The target is a cyclic nucleotide-binding domain-containing protein from Bacteroidota.

Target sequence: MDKVREHIASLFKLSEGQASIFLSEFTRKEFKKNDIFMESGKICNKIGLIERGLMKCVFNKNGDEIIFEFAFENNFISDYYSFLTNTPSAKEIRCIEDTTVYVITRESLERLGRDHPFIESMSGQMNQMLFLKMHDRLKSSLLDSAVERYIKLISERSDLVQRIPQYLIASYLNIKPETVSRIRKKYII

Starting minibinder sequence: RRRRRRRAEILEPLLEELQQLLQAYANAMKGKNSSSSSRFLRFMQESFQEAEELFEEFLREIEEEEE

Here is the predicted structure of the unmutated complex.
Amino acid sequence: MDKVREHIASLFKLSEGQASIFLSEFTRKEFKKNDIFMESGKICNKIGLIERGLMKCVFNKNGDEIIFEFAFENNFISDYYSFLTNTPSAKEIRCIEDTTVYVITRESLERLGRDHPFIESMSGQMNQMLFLKMHDRLKSSLLDSAVERYIKLISERSDLVQRIPQYLIASYLNIKPETVSRIRKKYII
Amino acid sequence: RRRRRRRAEILEPLLEELQQLLQAYANAMKGKNSSSSSRFLRFMQESFQEAEELFEEFLREIEEEEE
Repeated sequence: MDKVREHIASLFKLSEGQASIFLSEFTRKEFKKNDIFMESGKICNKIGLIERGLMKCVFNKNGDEIIFEFAFENNFISDYYSFLTNTPSAKEIRCIEDTTVYVITRESLERLGRDHPFIESMSGQMNQMLFLKMHDRLKSSLLDSAVERYIKLISERSDLVQRIPQYLIASYLNIKPETVSRIRKKYII
Repeated sequence: RRRRRRRAEILEPLLEELQQLLQAYANAMKGKNSSSSSRFLRFMQESFQEAEELFEEFLREIEEEEE
């Protein structure tokens, strides 16, 4: 918790007291590999903060699993479309390692906002950060080569390519596993 | 071809989510009179429009290939 608190305080420019208040409504949950964090077809009313572990964010289309994002330590994770619109999620969020997540419900976050004015400012900053991340992901998918997308993935965390099974990386990059192998050999990091 | 059409189907929901994040930020900033907030909102609006234009161009390229 102390590492998570320090990260949140730095990220949102909060005092230690403010970070503690924000985190006070989170519940620590343990997930096993392959457990579902967010089930497709359900309305998402929660936001997770990953302490340790790894998740994939997928669309299931005609029996095909399509990965659009990986989430790892210190990432917030949710179906933000579902969360913001109160409509059923088109996404599934699933653990690909044993994962520890701090979870806050919409109701608890709304309560914190009523009791603590800084929460509103922090929510705006979070929306800004998420927007920039999603914008980058969309542009990358339209403009970048598979190699460029691979390099961006490892630049976020150098250990991700060792932790993520190669077939999931191939799915994310929309290329064959053999092509991932060639890229890894050429760009050893 | 199929991969490009399939990619378009994945990207459209992402564009919609981007729009929702922009709207949520705009709503949270109503009544706040800060040059920093206004500058960020304008940047987000321009960035969203850029994303829309890139996606529309991608769709046009797919359609031309299928012709």

Every structure and binding outcome described here is a computed prediction, not a measurement.

Sort I10L, in the binder's first helix, into one of three predicted bins: stronger binder, weaker binder, or no change.

Result: Stronger binder, as predicted against the starting design. Isoleucine touches only target I66, whereas leucine also reaches K61, D64 and E65. Leucine branches farther from the backbone and suits helices well, which may help it lie along this target strand. This candidate becomes the running best.

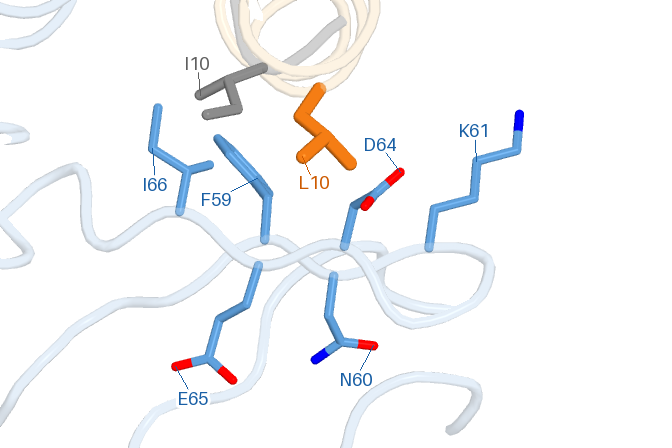
I10L near target K61, D64, E65 and I66, with the old side chain gray, the new one orange and target residues blue. Each close-up shows one of several predicted models, with close polar atoms joined by dashes; only those that persist from model to model count as bonds in the text.

What is the expected effect on binding of F40L/E50L, both in the second helix?

Result: It is expected to diminish binding greatly. In the running best, binder F40 rests against target Q128 and L132, and binder E50 forms a salt bridge with target K139. The candidate cannot be placed reliably on the target, so its contacts are unknown. Losing an aromatic ring or a charge pair could each matter. Neither swap is kept.

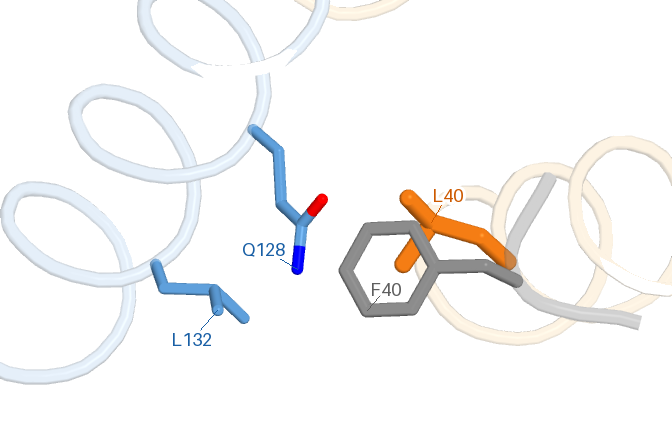
F40L beside target Q128 and L132.

Does the prediction for P13E/S47A favor or disfavor binding?

Result: It disfavors binding, and the pair is dropped. Binder P13 touches target F59 and A90, while glutamate keeps only F59. Binder A47 retains the serine's contacts with target F131 and H135, including the backbone hydrogen bond to H135. These small differences do not show which swap is responsible.

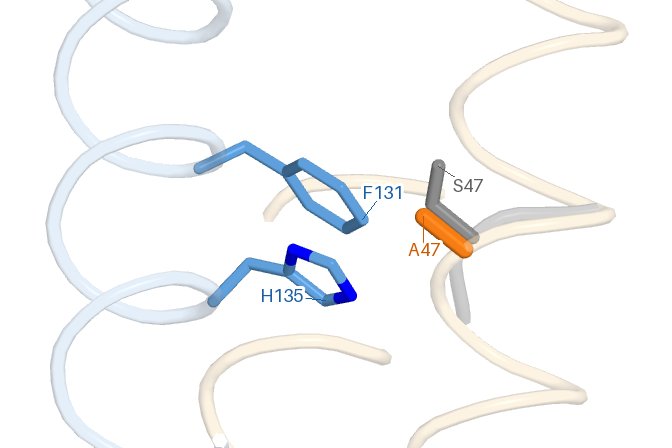
S47A beside target F131 and H135.

Does L21F, in the first helix, reduce predicted binding?

Result: Yes, it reduces it sharply. The binder's leucine nestles against target Y80, L130 and F131. Phenylalanine keeps the first two but trades F131 for M134. Both side chains are hydrophobic, so the likely problem is shape, with a rigid ring fitting this site poorly. L21 stays.

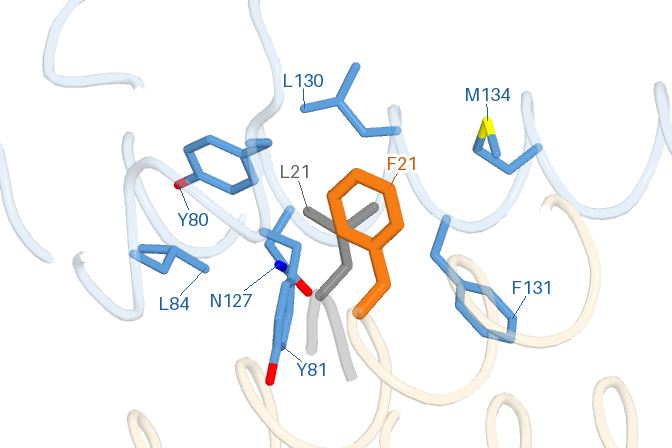
L21F among target Y80, L130, F131 and M134.

Does F43G, in the second helix, bring about stronger predicted binding than that of the running best?

Result: No, predicted binding roughly matches it. Binder F43 leans on target L132, and glycine makes no lasting contact. That so large a side chain can go at little cost suggests its contact is peripheral. The running best is unchanged.

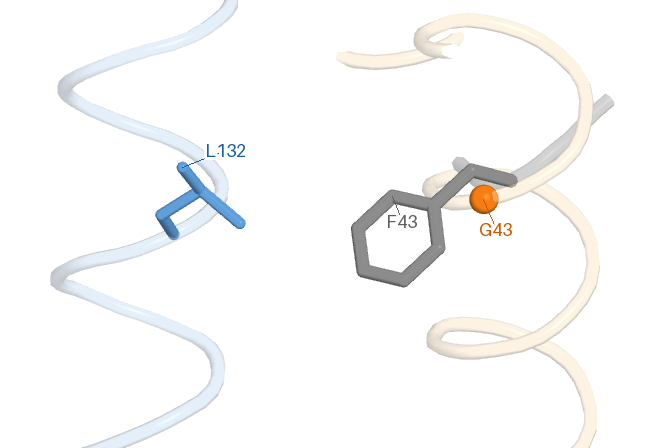
F43G beside target L132.

Is L22F likely to make the binder stickier toward the target?

Result: No, it is predicted to be less sticky. Either side chain at this first-helix position touches target F131, so the ring finds no new partner. Elsewhere, binder L21 loses target Y80 and binder F55 loses target L142, although other contacts form. The extra bulk may shift how the helices sit. L22 stays.

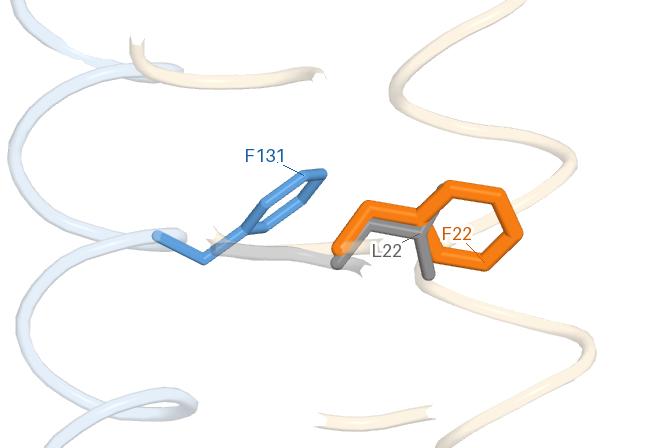
L22F beside target F131.

In which predicted bin does E50I belong: stronger binder, weaker binder, or no change?

Result: Weaker binder. The binder's glutamate pairs with the positive charge of target K139, while isoleucine holds no stable contact with the target. This single swap suggests that the salt bridge is useful, and that its loss may have contributed to the F40L/E50L outcome. E50 stays.

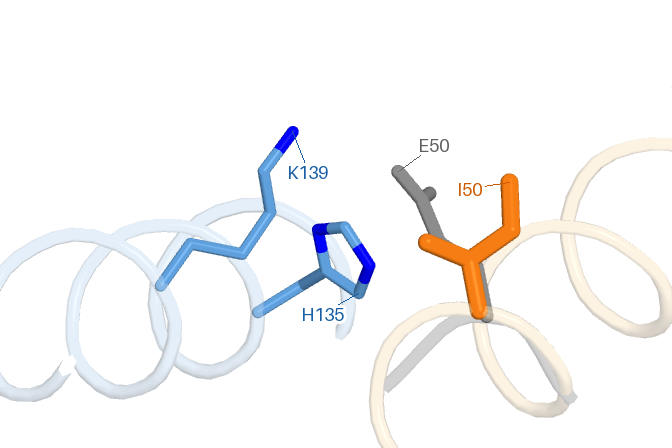
E50I near target H135 and K139.

What effect is L21A/M29Y, in the first helix, expected to have on binding?

Result: It is expected to diminish binding severely, and is set aside. Of the leucine's target partners Y80, L130 and F131, alanine reaches only Y80. At binder position 29, methionine grazes target G124, and tyrosine merely grazes G124 and N127. An underfilled hydrophobic site at position 21 is a plausible cause, though the swaps are not separated.

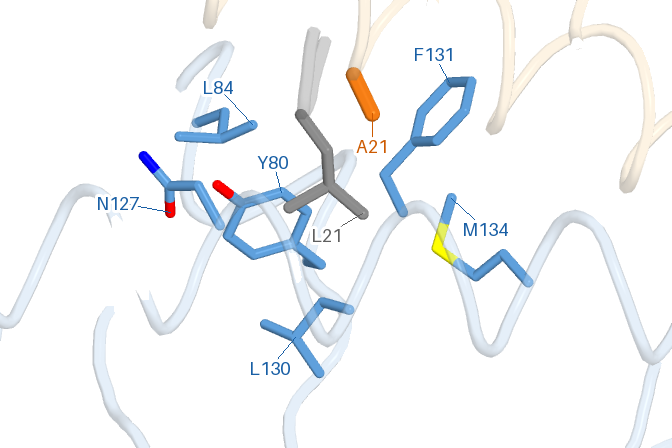
L21A among target Y80, L130 and F131.

Is L14F/L15M, in the first helix, predicted to favor or disfavor binding?

Result: It strongly disfavors binding in the prediction. Binder L14 sits against target F59, F68 and L138. Phenylalanine gives up F59 and adds M134 and R137, while binder M15 touches target L138 just as leucine does. The ring may crowd an already filled site, but the methionine could also be responsible. Both leucines stay.

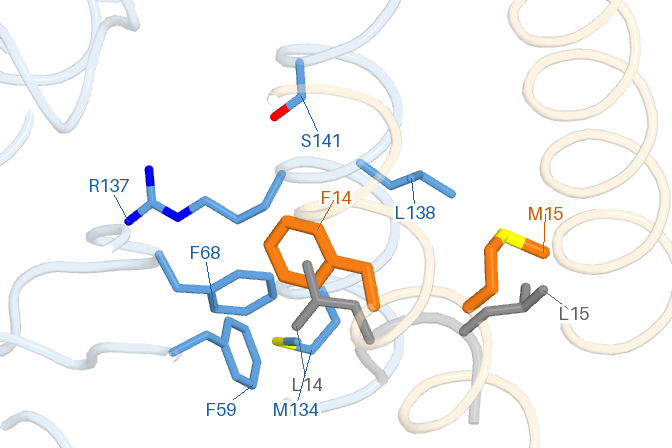
L14F/L15M near target F59, F68, M134, R137 and L138.

Does E17Y, in the first helix, reduce predicted binding?

Result: No, it increases it. Binder E17 forms a salt bridge with target K91 but also sits near the like charge of target D79. Tyrosine gives up the bridge, hydrogen-bonds to D79 and to the backbones of target Y80 and Y81, and lies against D79 and Y81. Replacing repulsion with a neutral, hydrogen-bonding ring probably outweighs the lost charge pair. The running best is now I10L/E17Y.

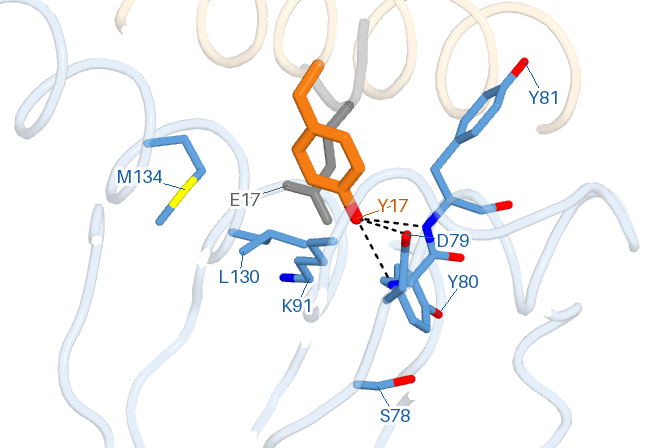
E17Y near target D79, Y80, Y81 and K91.

Is Q20R, in the first helix, predicted to bind more strongly than the running best?

Result: No, predicted binding weakens. Both glutamine and arginine lie against target Y81, and the added positive charge gains no salt bridge. The contacts do not explain the decline. Q20 stays.

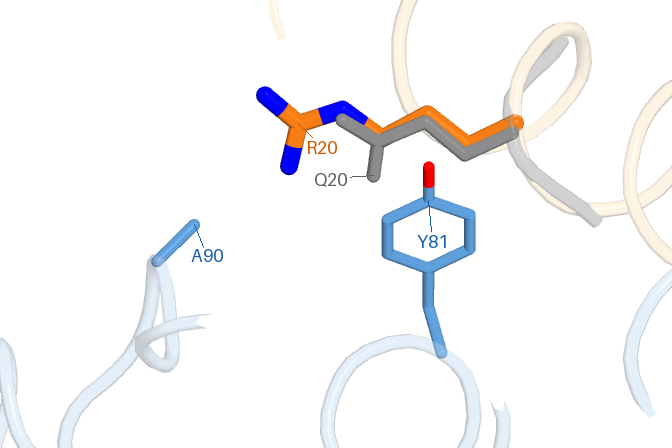
Q20R near target Y81 and A90.

Is Y25L/E50Q, one swap in each helix, likely to make the binder stickier?

Result: No, it is predicted to be far less sticky. Binder Y25 touches target G124, N127 and Q128, with a hydrogen bond to Q128. Leucine loses that bond and instead meets target Y80, L84, N127, L130 and F131. Binder Q50 only brushes target H135 and K139, without the salt bridge. The added hydrophobic contacts apparently cannot offset the two polar losses, whose separate costs are unknown. Neither swap is kept.

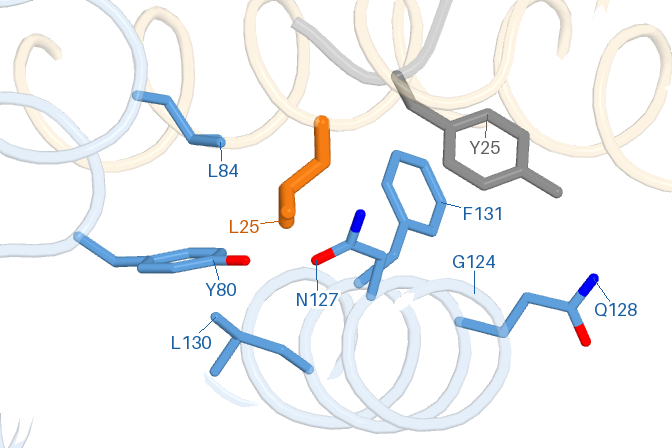
Y25L near target Y80, L84, N127, Q128, L130 and F131.

Sort E16K, in the first helix, by its prediction: stronger binder, weaker binder, or no change.

Result: Essentially no change. Neither side chain keeps a contact with the target, which probably explains why reversing the charge matters so little. The running best retains E16.

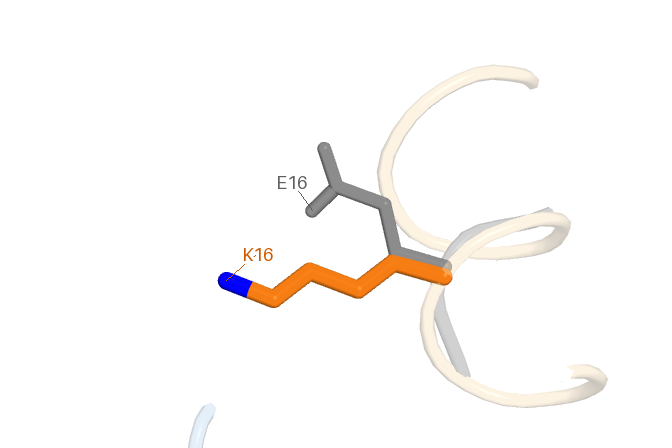
E16K, with no target residue close enough to be drawn.

What is the expected effect of M44Q, in the second helix, on binding?

Result: It is expected to diminish binding. Binder M44 rests against target F131. Glutamine keeps that contact and adds a hydrogen bond to target N127, but burying a polar amide beside an aromatic ring may cost more than the bond returns. M44 stays.

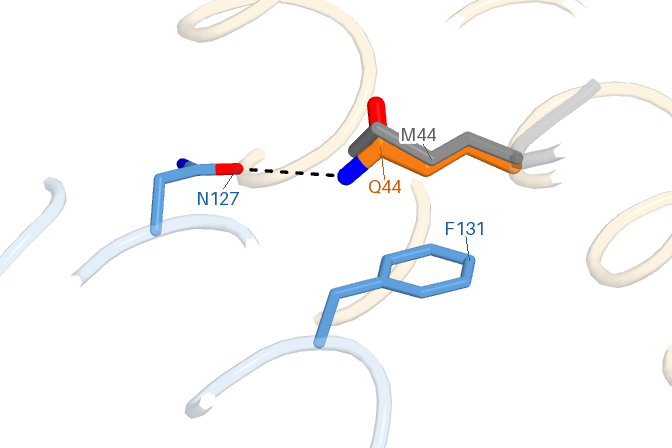
M44Q beside target N127 and F131.

Does the prediction for L10F/L18T, in the first helix, favor or disfavor binding?

Result: It heavily disfavors binding. Binder F10 keeps the leucine's contact with target I66 and adds R137. Binder L18 spans target F131, M134, H135 and L138, whereas threonine reaches only the first two. A short, polar side chain plausibly leaves this hydrophobic surface poorly covered, but its effect cannot be separated from that of L10F. Both swaps are dropped.

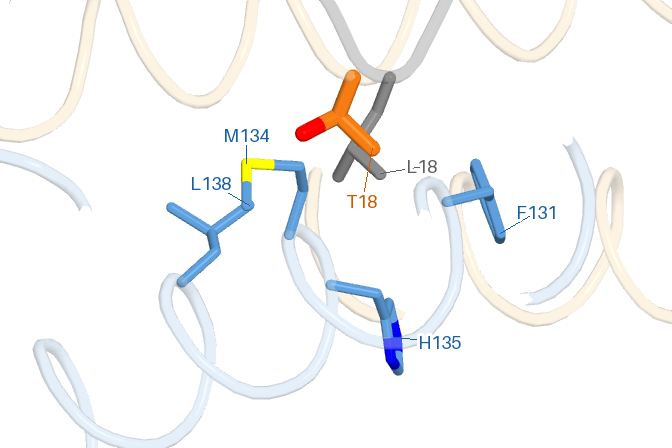
L18T near target F131, M134, H135 and L138.

Does P13E/E67Q reduce predicted binding?

Result: No, it increases it, and both swaps are carried forward. Binder E13 keeps the proline's contact with target F59 and adds a salt bridge to target K61. Replacing proline may also steady the first helix. Position 67, at the binder's tail, has no lasting target contact either way, so P13E is the likelier contributor, though it is never tested alone. In the weaker P13E/S47A candidate, which has a different partner swap and lacks Y17, this bridge does not form.

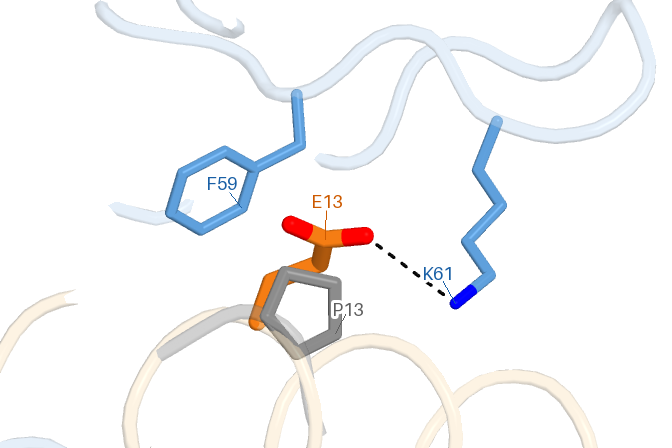
P13E beside target F59 and K61.

The overall best design carries I10L/P13E/E17Y/E67Q. It is predicted to bind far better than the starting design, and its modelled interface is confident.

Final sequence: RRRRRRRAELLEELLEYLQQLLQAYANAMKGKNSSSSSRFLRFMQESFQEAEELFEEFLREIEEEEQ

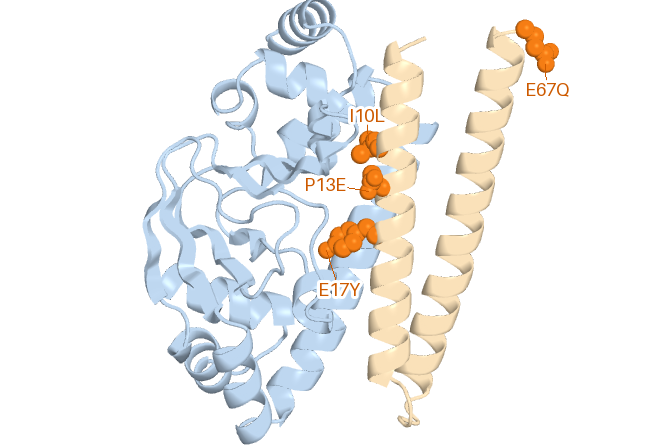
The final complex, with the target pale blue, the binder pale orange and the side chains that differ from the start as orange spheres.

The predictions favor a binder that covers the target's hydrophobic surface with well-fitted, mostly aliphatic side chains. Leucines at binder positions 10 and 14 meet target I66, F68 and L138. Binder L18, L21 and M44 gather around target F131, with the two leucines also covering M134 and L130.

Around that core, the predictions favor polar groups with specific partners: tyrosine at binder position 17 by the target's Y80 backbone, glutamate at 50 opposite target K139 and, less certainly, glutamate at 13 opposite target K61 and tyrosine at 25 beside target Q128. Binder positions 16 and 43 tolerate the swaps tried.

The predictions argue against phenylalanine at binder positions 21 and 22, arginine at 20, glutamine at 44, removing the charge at 50, and placing an acid beside target D79. Enlarging binder L14 or shrinking L18 or L21 also looks risky, though that evidence comes only from paired swaps.